# A nanobody interface on bacterial phenylacetate–CoA ligase

The surface this nanobody covers on bacterial phenylacetate–CoA ligase comprises the start of the target chain, a pair of strands with the turn between them, and the end of a helix with its following loop. All structures and binding effects described here are computed, and none is measured. Numbering runs sequentially along each chain, without an antibody numbering scheme.

Target sequence: MFVDPEQIAEISRKHPGLGRLRLVVDWVNQADVMTLKVEAPQPSPDLEKAMTDTIRTVCKVGGKVEFASVGALPNDGKVIDDVRKYT

Starting nanobody: QVQLVESGGGLVQAGGSLRLSCAASRRIDNLVAMAWFRQAPGKEREFVAKIYWDDGSTTYGDSVKGRFTISRDNAEYLVYLQMDSLKPEDTAVYYCAAAELPSKYDPTRFRTYWGQGTQVTVSS

## CDR3 along the target's strand and loop

Round 1 mutates the binder's proline 107 to phenylalanine and threonine 108 to proline. Owing to this pair, the predicted complex weakens greatly. Originally, Pro107 rests against the target's Arg56 and makes a backbone hydrogen bond with its Gly62, which Thr108 also touches. The variant has no reliable pose, perhaps because moving the proline reshapes the loop, and the starting design stands.

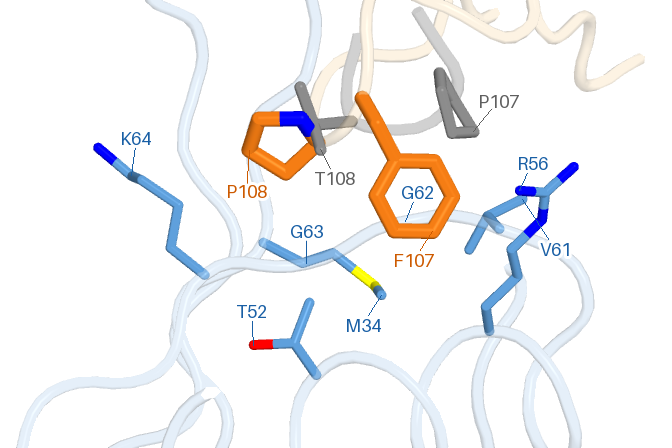
Proline 107 to phenylalanine and threonine 108 to proline near the target's Arg56 and Gly62, with old side chains gray, new ones orange and target residues blue. The close-ups each come from a single predicted structure, whose polar contacts are dashed; the text counts only contacts that most of the models share.

Round 2 changes alanine 97 to threonine and phenylalanine 110 to tryptophan, both in CDR3. As I read the prediction, this is a gain for binding. Thr97 still touches the target's Phe2, and Trp110 keeps the backbone hydrogen bond to its Asp32 and the packing against Asp32, Val33, Met34 and Val61. The larger ring may fill this mostly hydrophobic site better, though neither mutation is isolated. Both are carried forward, despite the binder's Trp114 leaving the target's Tyr86.

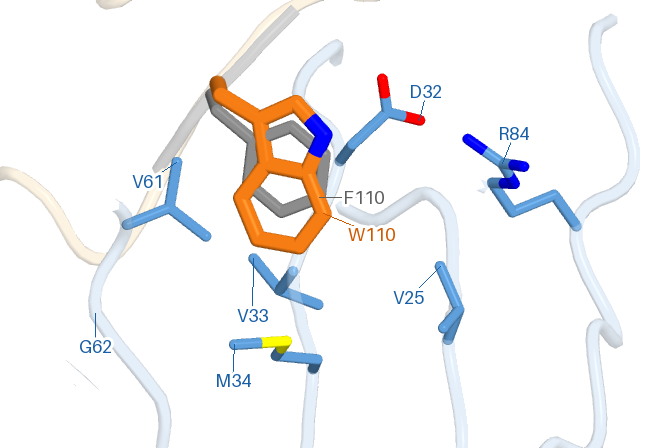
Phenylalanine 110 to tryptophan among the target's Asp32, Val33, Met34 and Val61.

Round 3 takes threonine 108 to histidine and returns tryptophan 110 to phenylalanine. The variant's affinity is estimated to be far lower than that of the best design so far. His108 adds packing and a hydrogen bond at the target's Gly63, while Phe110 keeps the same partners. The contacts do not explain the drop, although the smaller ring may contribute. Neither mutation is kept.

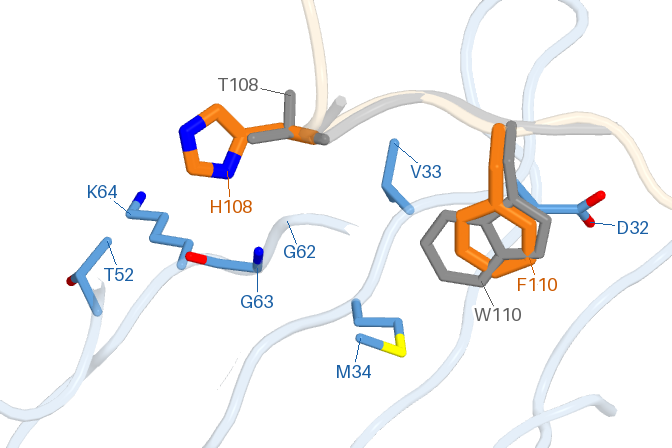
Threonine 108 to histidine and tryptophan 110 to phenylalanine, with the target's Asp32, Met34, Gly62 and Gly63.

## Around the target's Phe2 and Lys60

Round 4 mutates alanine 33 to methionine in CDR1 and aspartate 54 to tyrosine in CDR2. With these mutations, the modelled complex weakens. Met33 touches the target's Phe2 as alanine did. Tyr54 replaces a salt bridge to the target's Lys60 with a hydrogen bond, and the binder's Asp55 also loses its bridge to that lysine. Poorer charge pairing is a plausible cause, and the pair is discarded.

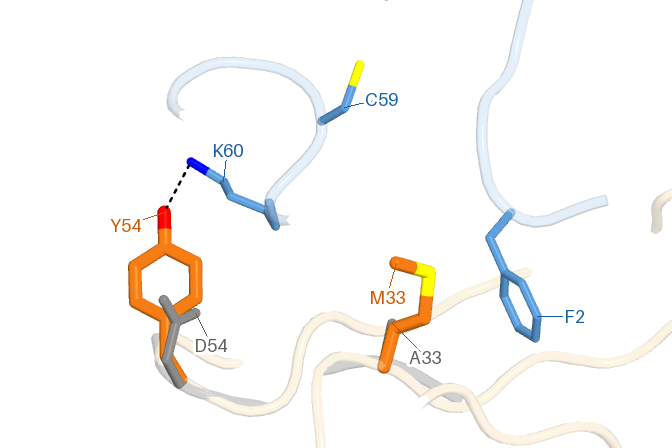
Alanine 33 to methionine and aspartate 54 to tyrosine beside the target's Phe2 and Lys60.

Round 5 changes only alanine 99 to aspartate, in CDR3. I take this to be a large predicted loss for binding. Ala99 lies against the target's Phe2, whereas the variant finds no dependable pose and is dropped. Burying a carboxylate against an aromatic ring probably costs too much in lost hydration.

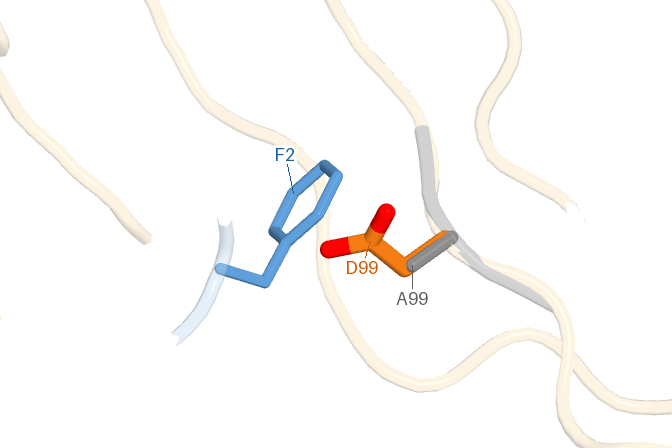
Alanine 99 to aspartate near the target's Phe2, laid onto the earlier design's pose.

Round 6 combines tyrosine 52 to leucine, in CDR2, with tryptophan 110 to phenylalanine. Estimated affinity falls far below that of the best design so far, which stays in place. Leu52 still touches the target's Lys60 but cannot supply tyrosine's hydrogen bond to Gln7, and the binder's Asp55 loses its salt bridge. Phe110 retains its partners and reaches the target's Phe2, yet a return to the smaller ring again accompanies a steep decline.

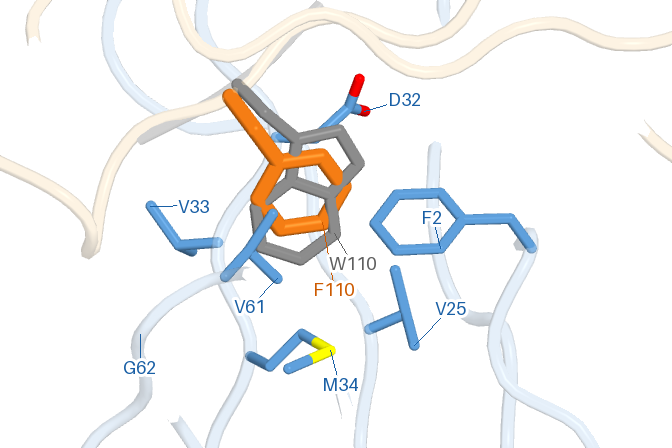
Tryptophan 110 to phenylalanine with the target's Phe2, Asp32, Val33, Met34 and Val61.

Round 7 mutates threonine 97 to glutamate. Owing to this single mutation, the predicted complex strengthens, and Glu97 is retained. Threonine touched the target's Phe2, while glutamate only grazes Met1 and Phe2. Around it, Phe2 exchanges the binder's Ala33, Ala35 and Thr112 for Val32 and Tyr52, and Trp110 reaches the target's Met1. The benefit therefore seems indirect, arising from a reseating of the target's first residues.

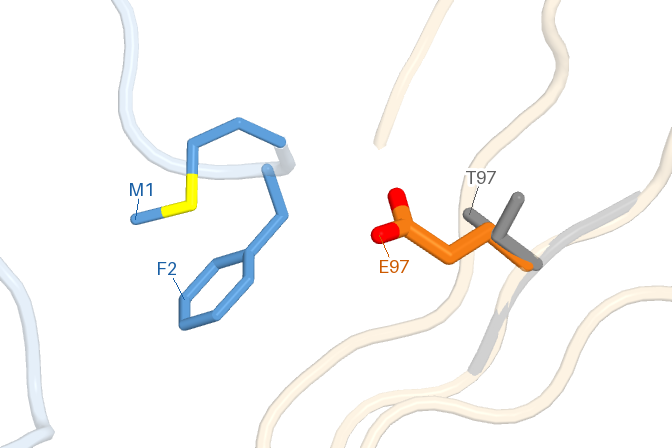
Threonine 97 to glutamate beside the target's Met1 and Phe2.

Round 8 changes lysine 50 to histidine in CDR2 and proline 107 to serine. To my eye, the prediction is a loss for binding. Lys50 forms a salt bridge with the target's Asp4 and hydrogen bonds with Gln7 and the Phe2 backbone, whereas the shorter, largely neutral histidine merely leans on Phe2. Ser107 gains a hydrogen bond to the target's Arg56, apparently too little compensation, and both mutations are set aside.

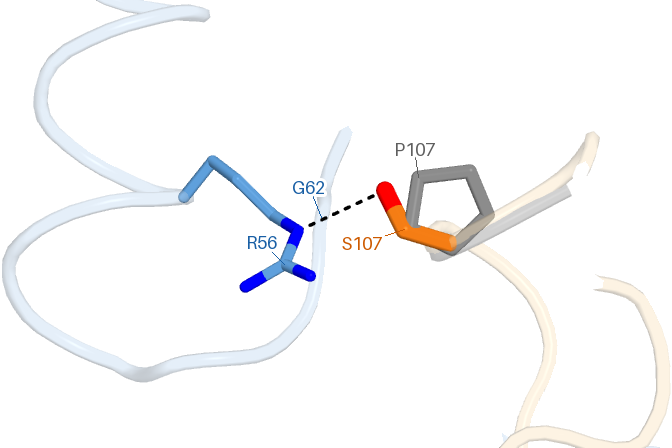
Proline 107 to serine with the target's Arg56 and Gly62.

Round 9 takes glutamate 97 to proline and arginine 111 to serine. This variant's computed affinity is lower than that of the best design so far, so it is not kept. The binder's position 111 only skims the target either way. Pro97 contacts the target's Phe2, which returns to the binder's Ala33 and Ala35 and leaves Val32, Tyr52 and Trp110. This largely undoes the rearrangement of round 7, supporting the inference that the seating of Phe2 matters.

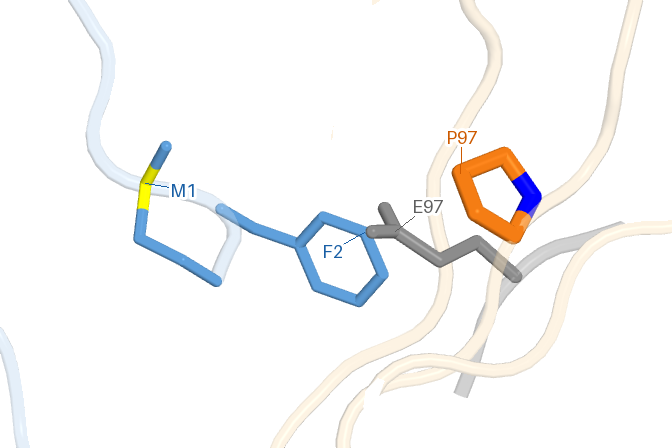
Glutamate 97 to proline beside the target's Met1 and Phe2.

## The center and flanks of the CDR3 contact

Round 10 mutates aspartate 55 to glycine and tryptophan 110 to arginine. As a result, the modelled complex weakens sharply, and the pair is rejected. No trustworthy pose emerges. Glycine cannot maintain the salt bridge to the target's Lys60, and arginine brings charge to a site lined by its Met1, Phe2, Val25, Val33, Met34 and Val61. Either could be responsible.

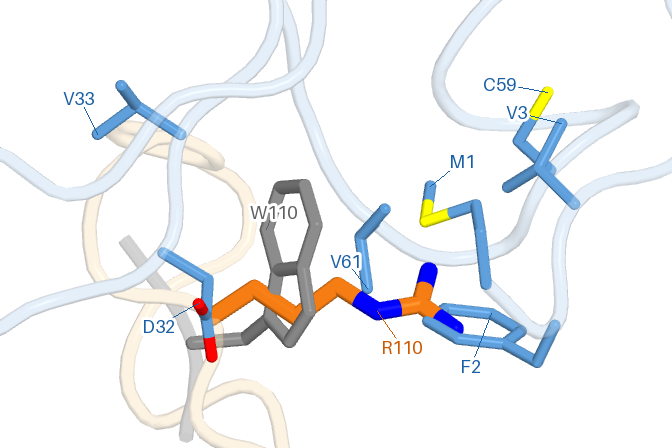
Tryptophan 110 to arginine near the target's Phe2, Val33 and Val61, laid onto the earlier design's pose.

Round 11 changes proline 102 to leucine and proline 107 to aspartate. The way I see it, this is a predicted gain for binding, and both mutations are adopted. Pro102 had no lasting contact, but Leu102 reaches the target's Ala31. Asp107 preserves the backbone bond to the target's Gly62 and adds a salt bridge with Arg56. Elsewhere, the binder's Phe47 and Thr59 engage the target's Asp4, while Leu101 leaves its Val61. New packing and charge pairing may both help.

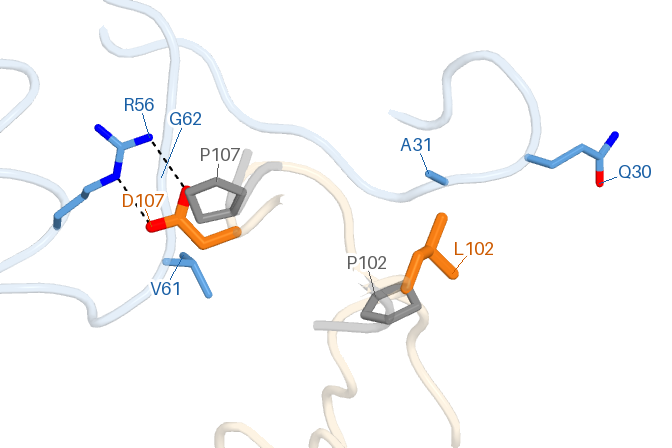
Proline 102 to leucine and proline 107 to aspartate with the target's Ala31, Arg56 and Gly62.

Round 12 pairs arginine 109 to tryptophan with tryptophan 110 to asparagine. Affinity is estimated to be much lower than in the best design so far. Arg109 had hydrogen-bonded to the backbone of the target's Asn29 and touched Ala31, and a small polar asparagine is unlikely to replace Trp110's broad packing. The pose becomes uncertain, and the variant is abandoned.

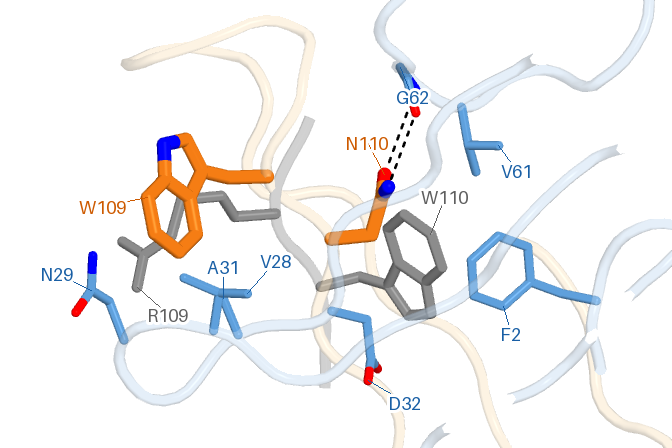
Arginine 109 to tryptophan and tryptophan 110 to asparagine near the target's Asn29, Ala31, Asp32 and Val61.

## Polar contacts at the target's helices and turn

Round 13 mutates tyrosine 52 to phenylalanine and arginine 111 to lysine. Owing to these mutations, the computed complex weakens, and neither is kept. Position 111 remains peripheral. Phe52 stays against the target's Cys59 and Lys60 but loses contact with Phe2 and the hydrogen bonds to Gln7 and the Cys59 backbone. The missing hydroxyl is the likeliest cause.

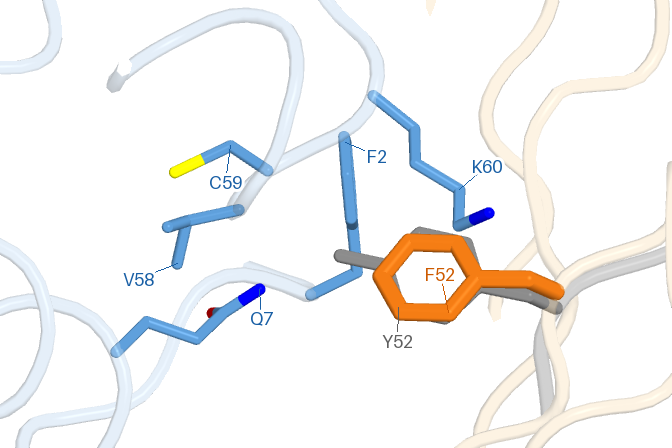
Tyrosine 52 to phenylalanine with the target's Phe2, Gln7, Cys59 and Lys60.

Round 14 changes tyrosine 52 to histidine and leucine 102 to phenylalanine. I read this as a large predicted loss for binding. Phe102 touches the target's Ala31 as leucine did, but His52 retains only its Lys60. Together with the leucine and phenylalanine variants at position 52, this suggests that the site needs both tyrosine's reach and its hydroxyl. The best design so far is unchanged.

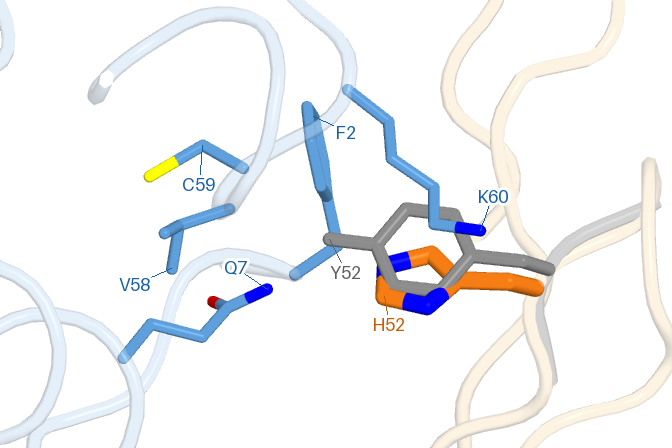
Tyrosine 52 to histidine with the target's Phe2, Gln7, Cys59 and Lys60.

Round 15 tests arginine 109 to proline alone. The variant's estimated affinity is lower than that of the best design so far, and arginine stays. Proline loses the hydrogen bond to the target's Asn29 backbone and only brushes Ala31, Asp32 and Val33. The long side chain appears to tether CDR3 to this turn.

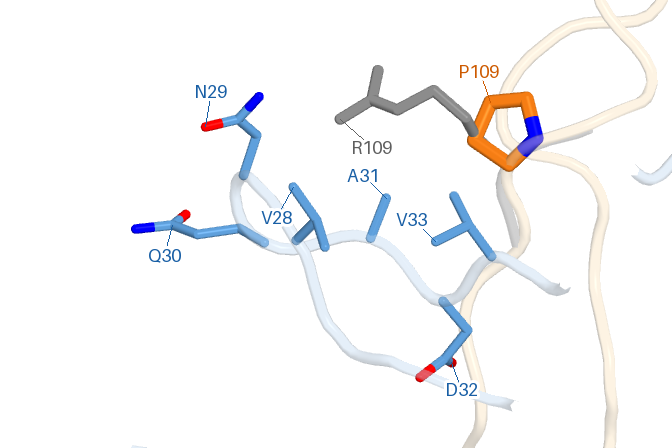
Arginine 109 to proline beside the target's Asn29, Ala31, Asp32 and Val33.

Round 16 mutates valine 32 to methionine in CDR1 and arginine 109 to lysine. With this pair, the predicted complex weakens greatly, so both are discarded. Lys109 touches the target's Ala31 but misses the Asn29 bond, suggesting that positive charge alone is insufficient. Met32 keeps the target's Val61 but loses Phe2, which also leaves the binder's Trp110 and shifts back toward Ala33 and Ala35.

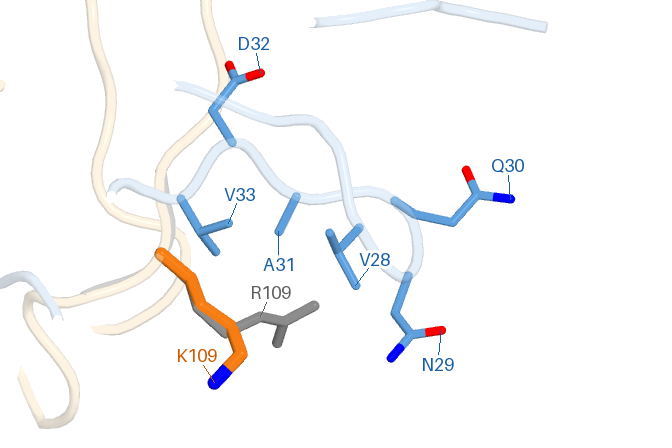
Arginine 109 to lysine beside the target's Asn29 and Ala31.

Round 17 changes alanine 33 to glycine and aspartate 107 to threonine. In my reading, this is a predicted loss for binding, and neither mutation is retained. The binder's position 33 hardly meets the target's Phe2 either way. Thr107 hydrogen-bonds to the target's Arg56 and Gly62 but forfeits the salt bridge, and the binder's Phe47 and Thr59 release the target's Asp4. A neutral hydroxyl seems a poorer partner for arginine than a carboxylate.

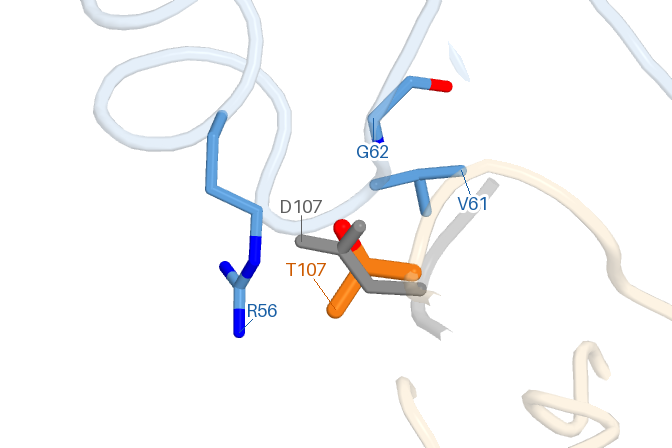
Aspartate 107 to threonine with the target's Arg56 and Gly62.

## The interface as a whole

The best design overall comes from round 11 and carries alanine 97 to glutamate, proline 102 to leucine, proline 107 to aspartate and phenylalanine 110 to tryptophan. It is predicted to bind far better than the starting nanobody, with a confidently modelled interface.

Final nanobody: QVQLVESGGGLVQAGGSLRLSCAASRRIDNLVAMAWFRQAPGKEREFVAKIYWDDGSTTYGDSVKGRFTISRDNAEYLVYLQMDSLKPEDTAVYYCEAAELLSKYDDTRWRTYWGQGTQVTVSS

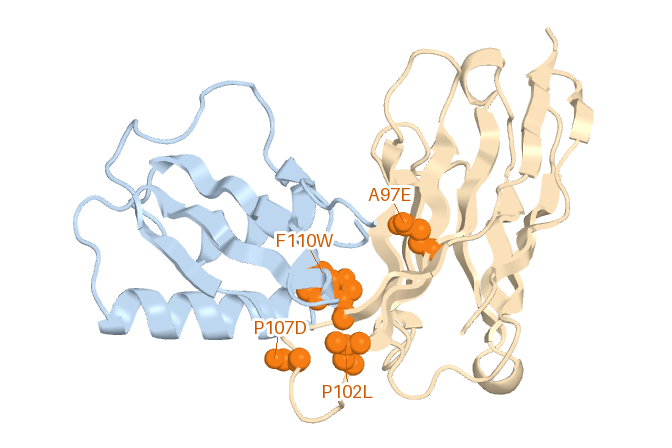
The whole final complex, with the target pale blue, the binder pale orange and side chains that differ from the start as orange spheres.

The predictions favor a hydrophobic center ringed by matched polar groups. At the center, the binder's Trp110 covers the target's Met1, Phe2, Val33 and Met34, while Val32 and the small Ala99 adjoin Phe2, whose seating Glu97 appears to improve. Leu102 adds nonpolar contact with the target's Ala31. Around the rim, the favored binder–target charge pairs are Lys50 with Asp4, Asp54 and Asp55 with Lys60, and Asp107 with Arg56. The binder's Tyr52 supplies a hydroxyl for the target's Gln7 and Cys59, and Arg109 a long hydrogen-bond donor for its Asn29 backbone.

The predictions disfavor aspartate at binder position 99, smaller or charged residues at 110, replacement of Tyr52 or Arg109, and neutralizing the rim's salt bridges. Of these, only the effects at 99 and 109 rest on single mutations; the others are inferred from paired ones.